# Substitutions in a minibinder against a Halomonas acetyltransferase

The target was a GNAT superfamily N-acetyltransferase from Halomonas.

Target sequence: MTIRFRQATKADAEALAGLMGQLGYAHGPDGVSDNLAAMVARGDAVIVAEGERGIVGCVSAILDVRLAEGRCGEIVSLVVTQTSRGAGLGAELVAAAEAWLRPRTDRIRVRANVTREAAHAFYRRQGYRLDKRQCLLVKSLEERGVSP

Starting binder sequence: MRSDKEKAPEYLELVDKYEKVVEEIFGKAGQKPSEELYMHLNWLRENAENSKMFKQLFKQLLVFFQINAPEPYKDEAEKRIKEFKEEYKKIEQ

A model of the two together, with the target as the first chain:
Amino acid sequence: MTIRFRQATKADAEALAGLMGQLGYAHGPDGVSDNLAAMVARGDAVIVAEGERGIVGCVSAILDVRLAEGRCGEIVSLVVTQTSRGAGLGAELVAAAEAWLRPRTDRIRVRANVTREAAHAFYRRQGYRLDKRQCLLVKSLEERGVSP
Amino acid sequence: MRSDKEKAPEYLELVDKYEKVVEEIFGKAGQKPSEELYMHLNWLRENAENSKMFKQLFKQLLVFFQINAPEPYKDEAEKRIKEFKEEYKKIEQ
């Protein structure tokens, strides 16, 4: 069985929404479809792994450019169907993202929740090492409320 | 089992061979390979004496080529990628 890697297009939105739903994401399909369209329009890397029965995995990456830090690639998401796990598909998707990033920058990061030990182990096997831990602080802009 | 230094000439020969294949496929489409694709080929040459890094870069080149080959020739590119993988395995043996 041959897996093909290619850039995602707008035509893939339904399949990707289905993949995300099968993997337990809480968002509706329209949210996933809108996000894909925006990512493709922005020129992000959205690379799909396609098997005989359709899309079995996806990786997305960006070139993050900051005034102080300069250019750093980031693998933003990596999703693989459970039926394709154990075949090295995740590592191949990471290699695809790295191939896209390598001409664009000399550094790549990935962010994984500190509680996700399996993800940390997976990325260490791909040559990533712990750099830092950060707190994520969020604020909603759509709701008005008196908060403590 | 051969050392990384002993394999390096065969790795370099593999890269030279497949640079020609890449140029042939793009040429059929009236195109030249991108600067990025040549960067991938050159990174392999620079690491021919480091088999672990070469393997990583080889995977990156193959997927980059698969994604970026001209549309009318993507099936041919896939076929040649399989040939590249087979030749690489022979060097590793």
């Amino acid at each position: 069985m041959t897996i093909r890697f290619r850039q995602a297009t707008k035509a893939d939105a339904e399949a990707l929404a289905g993949l995300m739903g099968q993997l337990g994401y809480a968002h509706g399909p329209d949210g996933v479809s809108d996000n894909l369209a925006a990512m493709v329009a922005r020129g992000d890397a959205v690379i799909v792994a396609e098997g005989e029965r359709g899309i079995v995995g996806c990786v997305s990456a960006i070139l993050d450019v900051r005034l102080a830090e300069g250019r750093c690639g980031e693998i933003v998401s990596l999703v693989v169907t459970q039926t394709s796990r154990g075949a090295g598909l995740g590592a191949e998707l990471v290699a695809a993202a790295e191939a896209w990033l390598r001409p664009r920058t000399d550094r790549i990061r990935v962010r994984a929740n500190v509680t996700r030990e399996a993800a940390h182990a997976f990325y260490r096997r791909q040559g990533y090492r712990l750099d830092k831990r950060q707190c994520l602080l969020v604020k909603s802009l759509e709701e008005r409320g008196v908060s403590p | 089992m051969r050392s990384d230094k002993e394999k390096a000439p065969e790795y370099l020969e593999l890269v030279d061979k497949y640079e020609k294949v890449v140029e042939e496929i793009f040429g059929k489409a009236g195109q030249k390979p991108s600067e990025e694709l040549y960067m991938h080929l050159n990174w392999l040459r620079e690491n021919a004496e480091n088999s672990k890094m070469f393997k990583q870069l080889f995977k990156q080149l193959l997927v980059f080529f698969q994604i970026n080959a001209p549309e009318p020739y993507k099936d041919e590119a896939e076929k040649r990628i399989k040939e590249f993988k087979e030749e690489y395995k022979k060097i590793e043996q």

Every structure and binding outcome here came from computation rather than experiment.

## Helices 2 and 3 and the N-terminal loop

Glu36Arg replaced a binder glutamate in helix 2 that lay against target Pro103 and formed a salt bridge with target Arg104. It made for a worse predicted binder, and the starting sequence remained the working design. The variant could not be placed reliably on the target, probably because an attraction to Arg104 had become a repulsion.

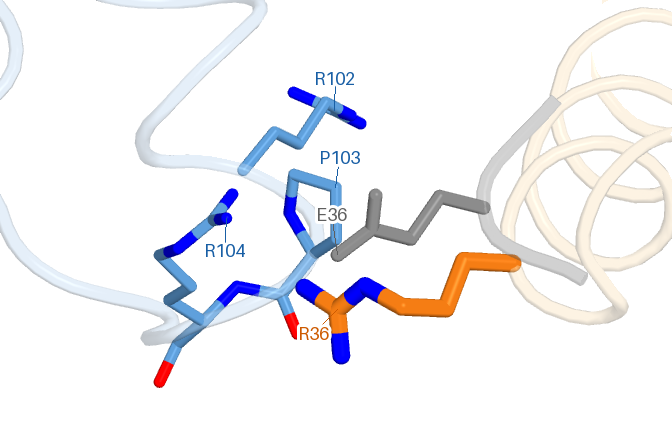
Glu36Arg overlaid on the earlier pose near target Arg102, Pro103 and Arg104, with the old side chain gray, the new one orange and target residues blue. Here and below, any dashes link polar atoms that lie close in one sampled model; the text goes by what most predictions agree on, which may be fewer bonds.

Ile67Asn changed a helix 3 residue that rested on the target's strand residues Phe5, Arg6 and Ile47. Computationally, this variant bound unfavorably compared with the working design and was dropped. Its binding position was uncertain; a polar amide likely suited this largely nonpolar patch poorly.

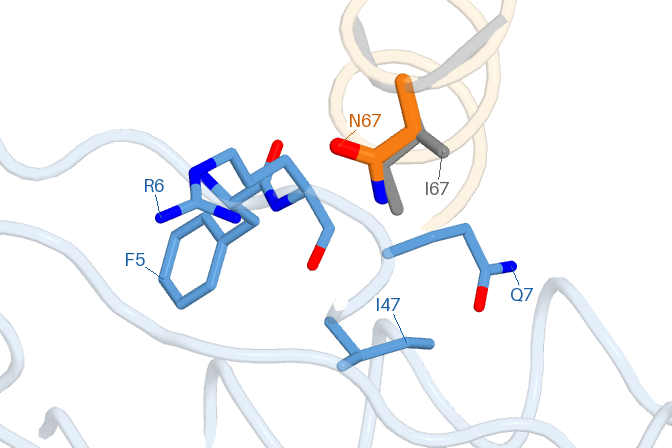
Ile67Asn overlaid on the earlier pose near target Phe5, Arg6, Gln7 and Ile47.

His40Val removed a helix 2 histidine that touched target Ala99 and Arg102 and hydrogen-bonded to the Ala99 backbone. The variant's predicted affinity came out behind that of the working design, which stood. No dependable complex emerged. Valine cannot form that side-chain hydrogen bond, which may explain the loss.

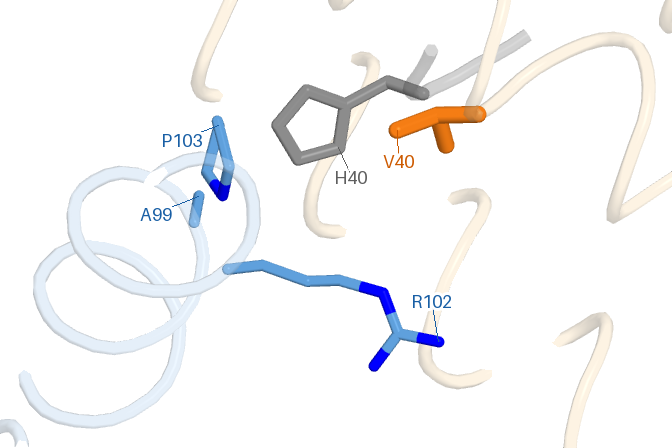
His40Val overlaid on the earlier pose near target Ala99, Arg102 and Pro103.

Arg2Lys altered a binder loop residue with no lasting target contact. The variant was expected to bind more avidly than the working design and took its place. The lysine also stayed clear of the target, so contacts did not explain the gain.

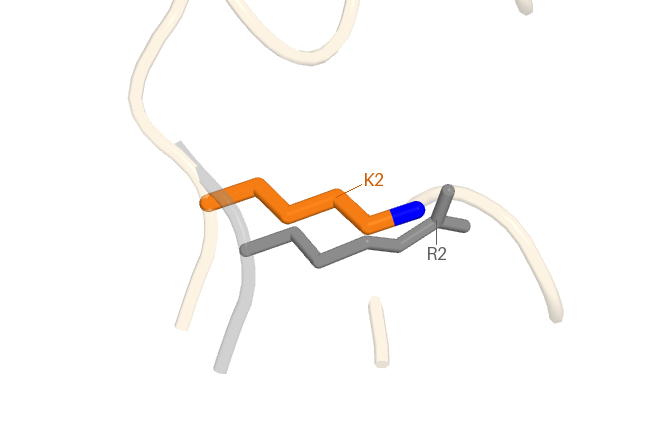
Arg2Lys, with no target residue near enough to draw.

## The nonpolar contacts of helices 2 and 3

Ile67Ala shortened the binder side chain lying on target Phe5, Arg6 and Ile47. In the model this was a strongly affinity-reducing change, and it was discarded. The variant found no well-defined position. Alanine is nonpolar, but its methyl group was presumably too small to cover the patch.

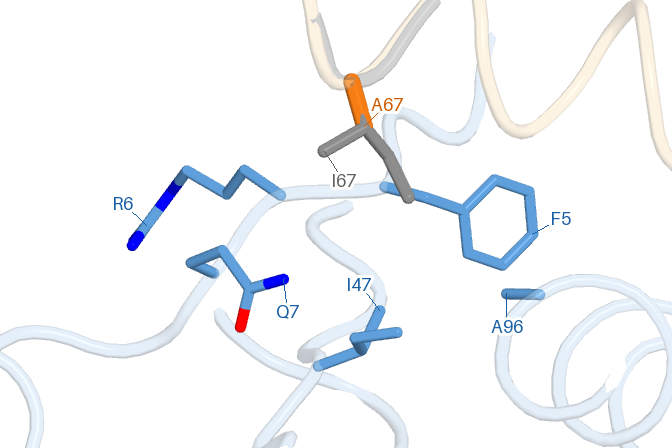
Ile67Ala overlaid on the earlier pose near target Phe5, Arg6, Gln7, Ile47 and Ala96.

Trp43Phe/Val63Ala/Phe64Leu changed binder residues that contacted, respectively, target Arg102 and Pro103, Phe5 and Ala96, and Ala99. Together they made for a far worse predicted binder, and none was kept. The complex could not be modelled with confidence. Each substitution removed bulk, plausibly leaving gaps, but the loss could not be assigned to any one.

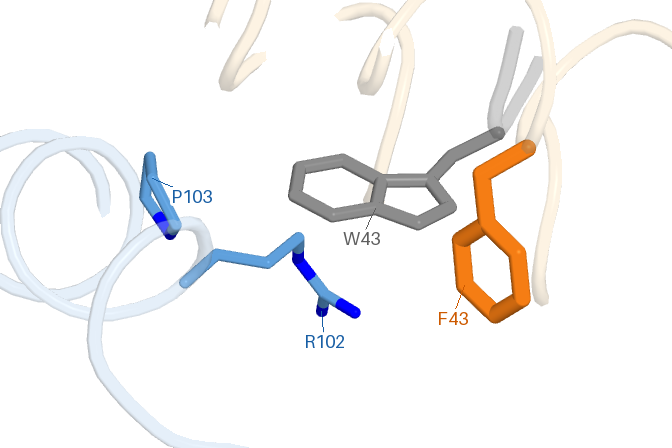
Trp43Phe, from the combined variant, overlaid on the earlier pose near target Arg102 and Pro103.

Ile67Glu put a charge in place of the binder's contact with target Phe5, Arg6 and Ile47. Computationally, it bound very unfavorably compared with the working design, so isoleucine stayed. Again the placement was unreliable, despite the nearby target arginine. With the asparagine and alanine results, this suggested that the site needed both bulk and nonpolar character.

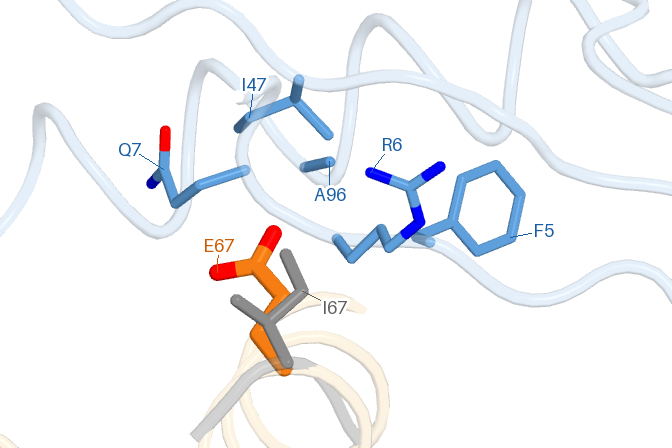
Ile67Glu overlaid on the earlier pose near target Phe5, Arg6, Gln7, Ile47 and Ala96.

## Helix 4 and the target's N-terminal segment

Glu78Asp shortened a binder helix 4 residue that touched target Thr2 in the working design, although it had paired with target Arg4 in the starting model. The variant's predicted affinity came out ahead, and it became the working design. Asp78 formed a salt bridge with Arg4, as binder Asp75 did. The shorter side chain may have held its charge more steadily beside the arginine.

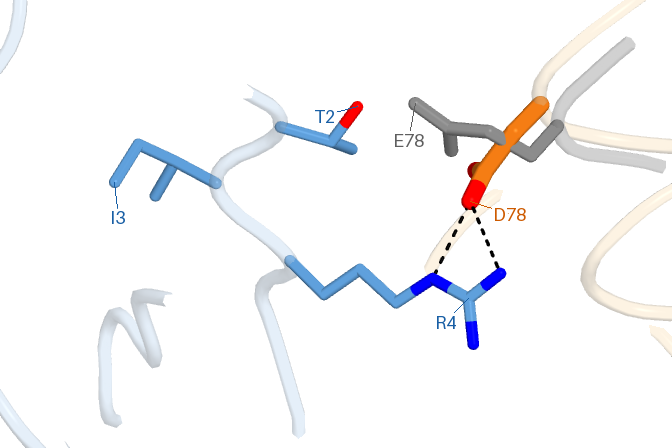
Glu78Asp near target Thr2, Ile3 and Arg4.

## Contacts along the target helix

Lys59Met replaced a helix 3 lysine that had no persistent target contact. The variant was expected to bind far less avidly than the working design and was set aside. Yet Met59 lay against target Ala91 and Ala95, and binder Lys85 gained a salt bridge with target Glu92. These added contacts did not account for the decline.

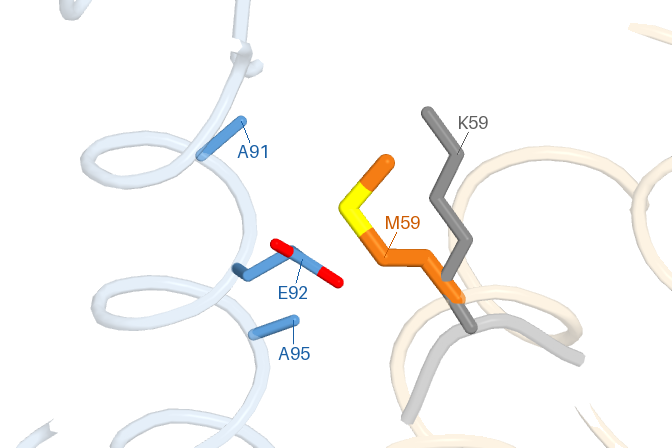
Lys59Met near target Ala91, Glu92 and Ala95.

His40Ile/Gln56Asp/Asp75Glu altered the binder's hydrogen bond and packing with target Ala99, a glancing contact with target Glu98, Arg102 and Gln126, and a salt bridge with target Arg4, respectively. The combination was predicted to be strongly affinity-reducing and was not retained. No trustworthy binding position was found. Isoleucine, like valine, could not supply the histidine's hydrogen bond, but the other substitutions might have mattered as much.

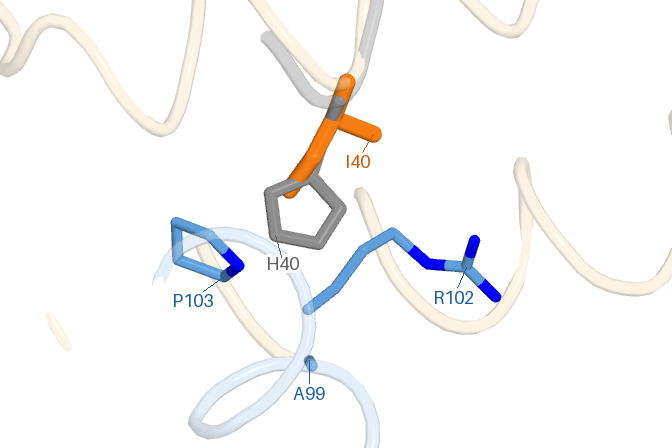
His40Ile, from the combined variant, near target Ala99, Arg102 and Pro103.

Val63Ile enlarged a helix 3 residue seated on target Phe5, Ala95 and Ala96. It made for a better predicted binder and was carried forward. Ile63 kept the same partners, while binder Lys59 came to rest on Ala95. The extra carbon probably filled this nonpolar site more snugly.

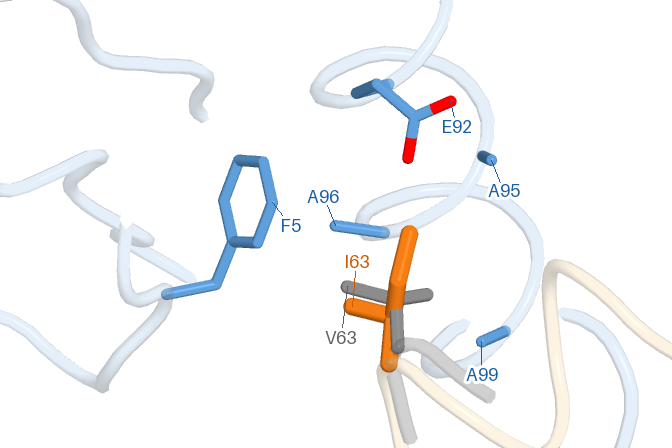
Val63Ile near target Phe5, Glu92, Ala95, Ala96 and Ala99.

Lys59Met/Leu62Thr/Phe64Tyr changed the binder lysine now touching target Ala95, a leucine without steady target contact, and the phenylalanine on target Ala99. Computationally, this variant bound favorably compared with the working design, and all three substitutions were adopted. Met59 met target Glu92 and Ala95, Thr62 stayed off the target, and Tyr64 remained on Ala99. Binder Gln56 gained a hydrogen bond to target Arg102, while binder Ile63 lost touch with Ala95.

No single substitution could be credited. Lys59Met had fared badly alone, before Ile63 was present, so either its effect depended on its neighbors or the accompanying changes outweighed it.

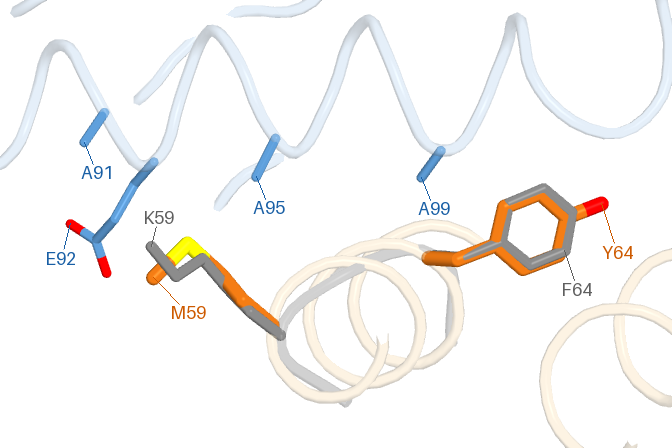
Lys59Met and Phe64Tyr near target Ala91, Glu92, Ala95 and Ala99.

## Around target Pro103 and Ala99

Met39Tyr replaced a helix 2 methionine that lay on target Pro103. The variant's predicted affinity came out far behind that of the working design, and methionine was kept. Tyr39 only grazed the proline. A rigid ring may have been unable to settle against it as the flexible methionine did.

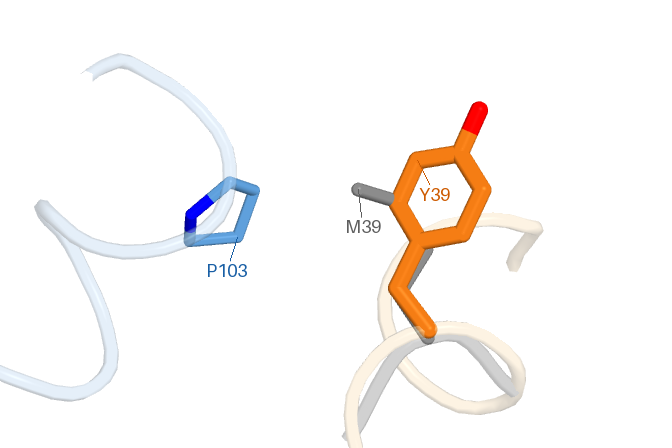
Met39Tyr near target Pro103.

Glu36Leu removed the binder carboxylate that paired with target Arg104 while its side chain touched target Pro103. The variant was expected to bind much less avidly than the working design and was rejected. Its position on the target was unresolved. Since both arginine and leucine had lowered predicted binding, the negative charge itself appeared to matter.

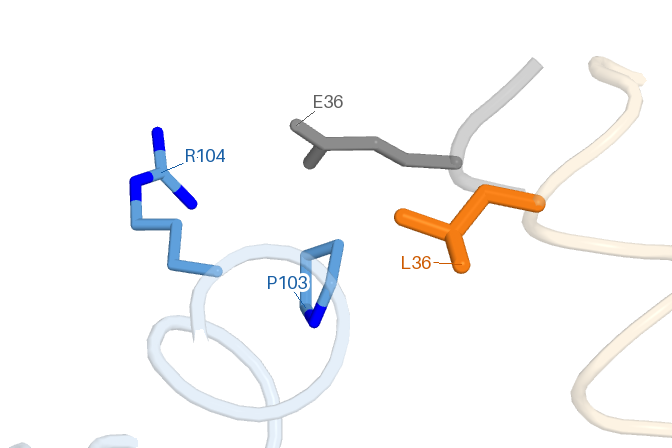
Glu36Leu near target Pro103 and Arg104.

Tyr64Leu took away the binder's aromatic ring on target Ala99. This was computed to be a strongly affinity-reducing change, and tyrosine stayed. Leu64 scarcely reached Ala99, binder His40 lost its hydrogen bond to the Ala99 backbone, and binder Trp43 lost contact with target Pro103. Binder Ile63 regained target Ala95, and binder Gln66 gained a hydrogen bond to the target Ile3 backbone, evidently without compensating. The ring probably both covered Ala99 and supported the helix 2 contacts.

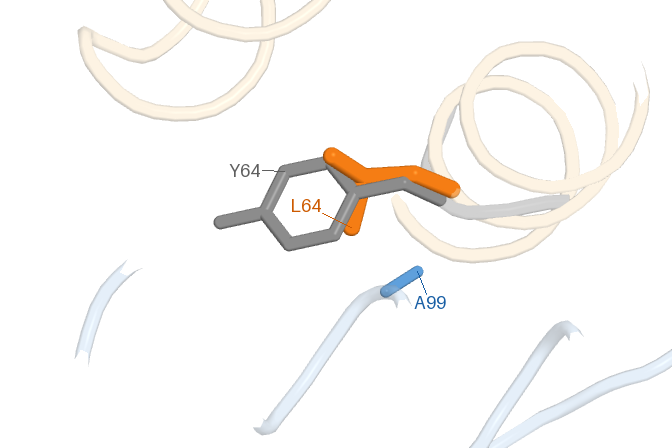
Tyr64Leu near target Ala99.

Met39His exchanged the binder methionine on target Pro103 for a polar ring. It made for a far worse predicted binder, leaving the working design unchanged. His39 held no stable target contact, and the hydrogen bond from binder Gln56 to target Arg102 disappeared. As with tyrosine, a ring seemed a poor replacement for a pliable nonpolar chain.

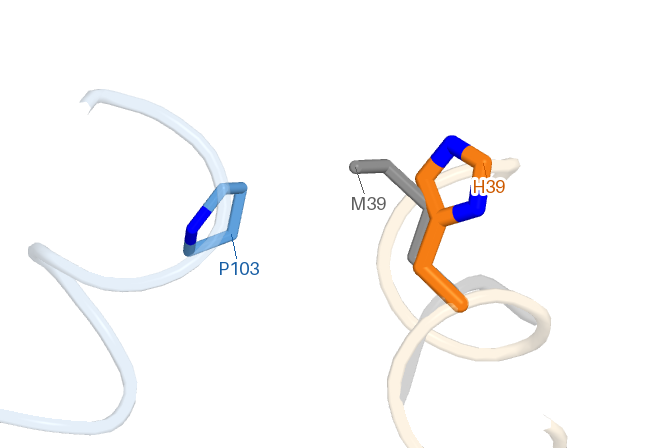
Met39His near target Pro103.

## What the target wants from a binder

The best design overall carried Arg2Lys/Lys59Met/Leu62Thr/Val63Ile/Phe64Tyr/Glu78Asp. It was predicted to bind far better than the starting design, with a confidently modelled interface.

Final binder sequence: MKSDKEKAPEYLELVDKYEKVVEEIFGKAGQKPSEELYMHLNWLRENAENSKMFKQLFMQLTIYFQINAPEPYKDEADKRIKEFKEEYKKIEQ

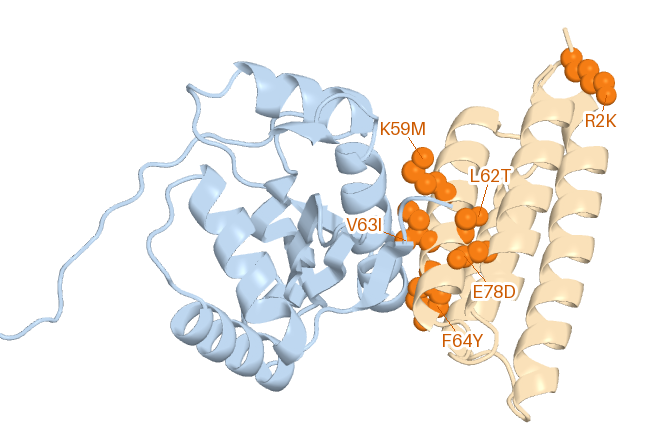
The whole final complex, with the target pale blue, the binder pale orange and side chains that differ from the start as orange spheres.

The predictions favored substantial nonpolar side chains on helix 3: Ile67 on target Phe5, Arg6 and Ile47, Ile63 on target Phe5 and Ala96, and an aromatic ring at binder position 64 over target Ala99. On helix 2 they favored flexible Met39 against target Pro103 and His40 hydrogen-bonding to the target Ala99 backbone. Binder Trp43, never changed alone, covered target Arg102 and Pro103.

The favored design also met target arginines with acids, pairing binder Glu36 with Arg104, and binder Asp75 and Asp78 with Arg4. Binder Gln56, Gln60 and Gln66 supplied hydrogen bonds to target Arg102, Glu98 and the Phe5 backbone, though their individual value was untested. Binder Met59 was favored only in combination.

On the binder, the predictions argued against small or polar residues at 67, leucine at 64, tyrosine or histidine at 39, branched nonpolar residues at 40, and loss of the negative charge at 36.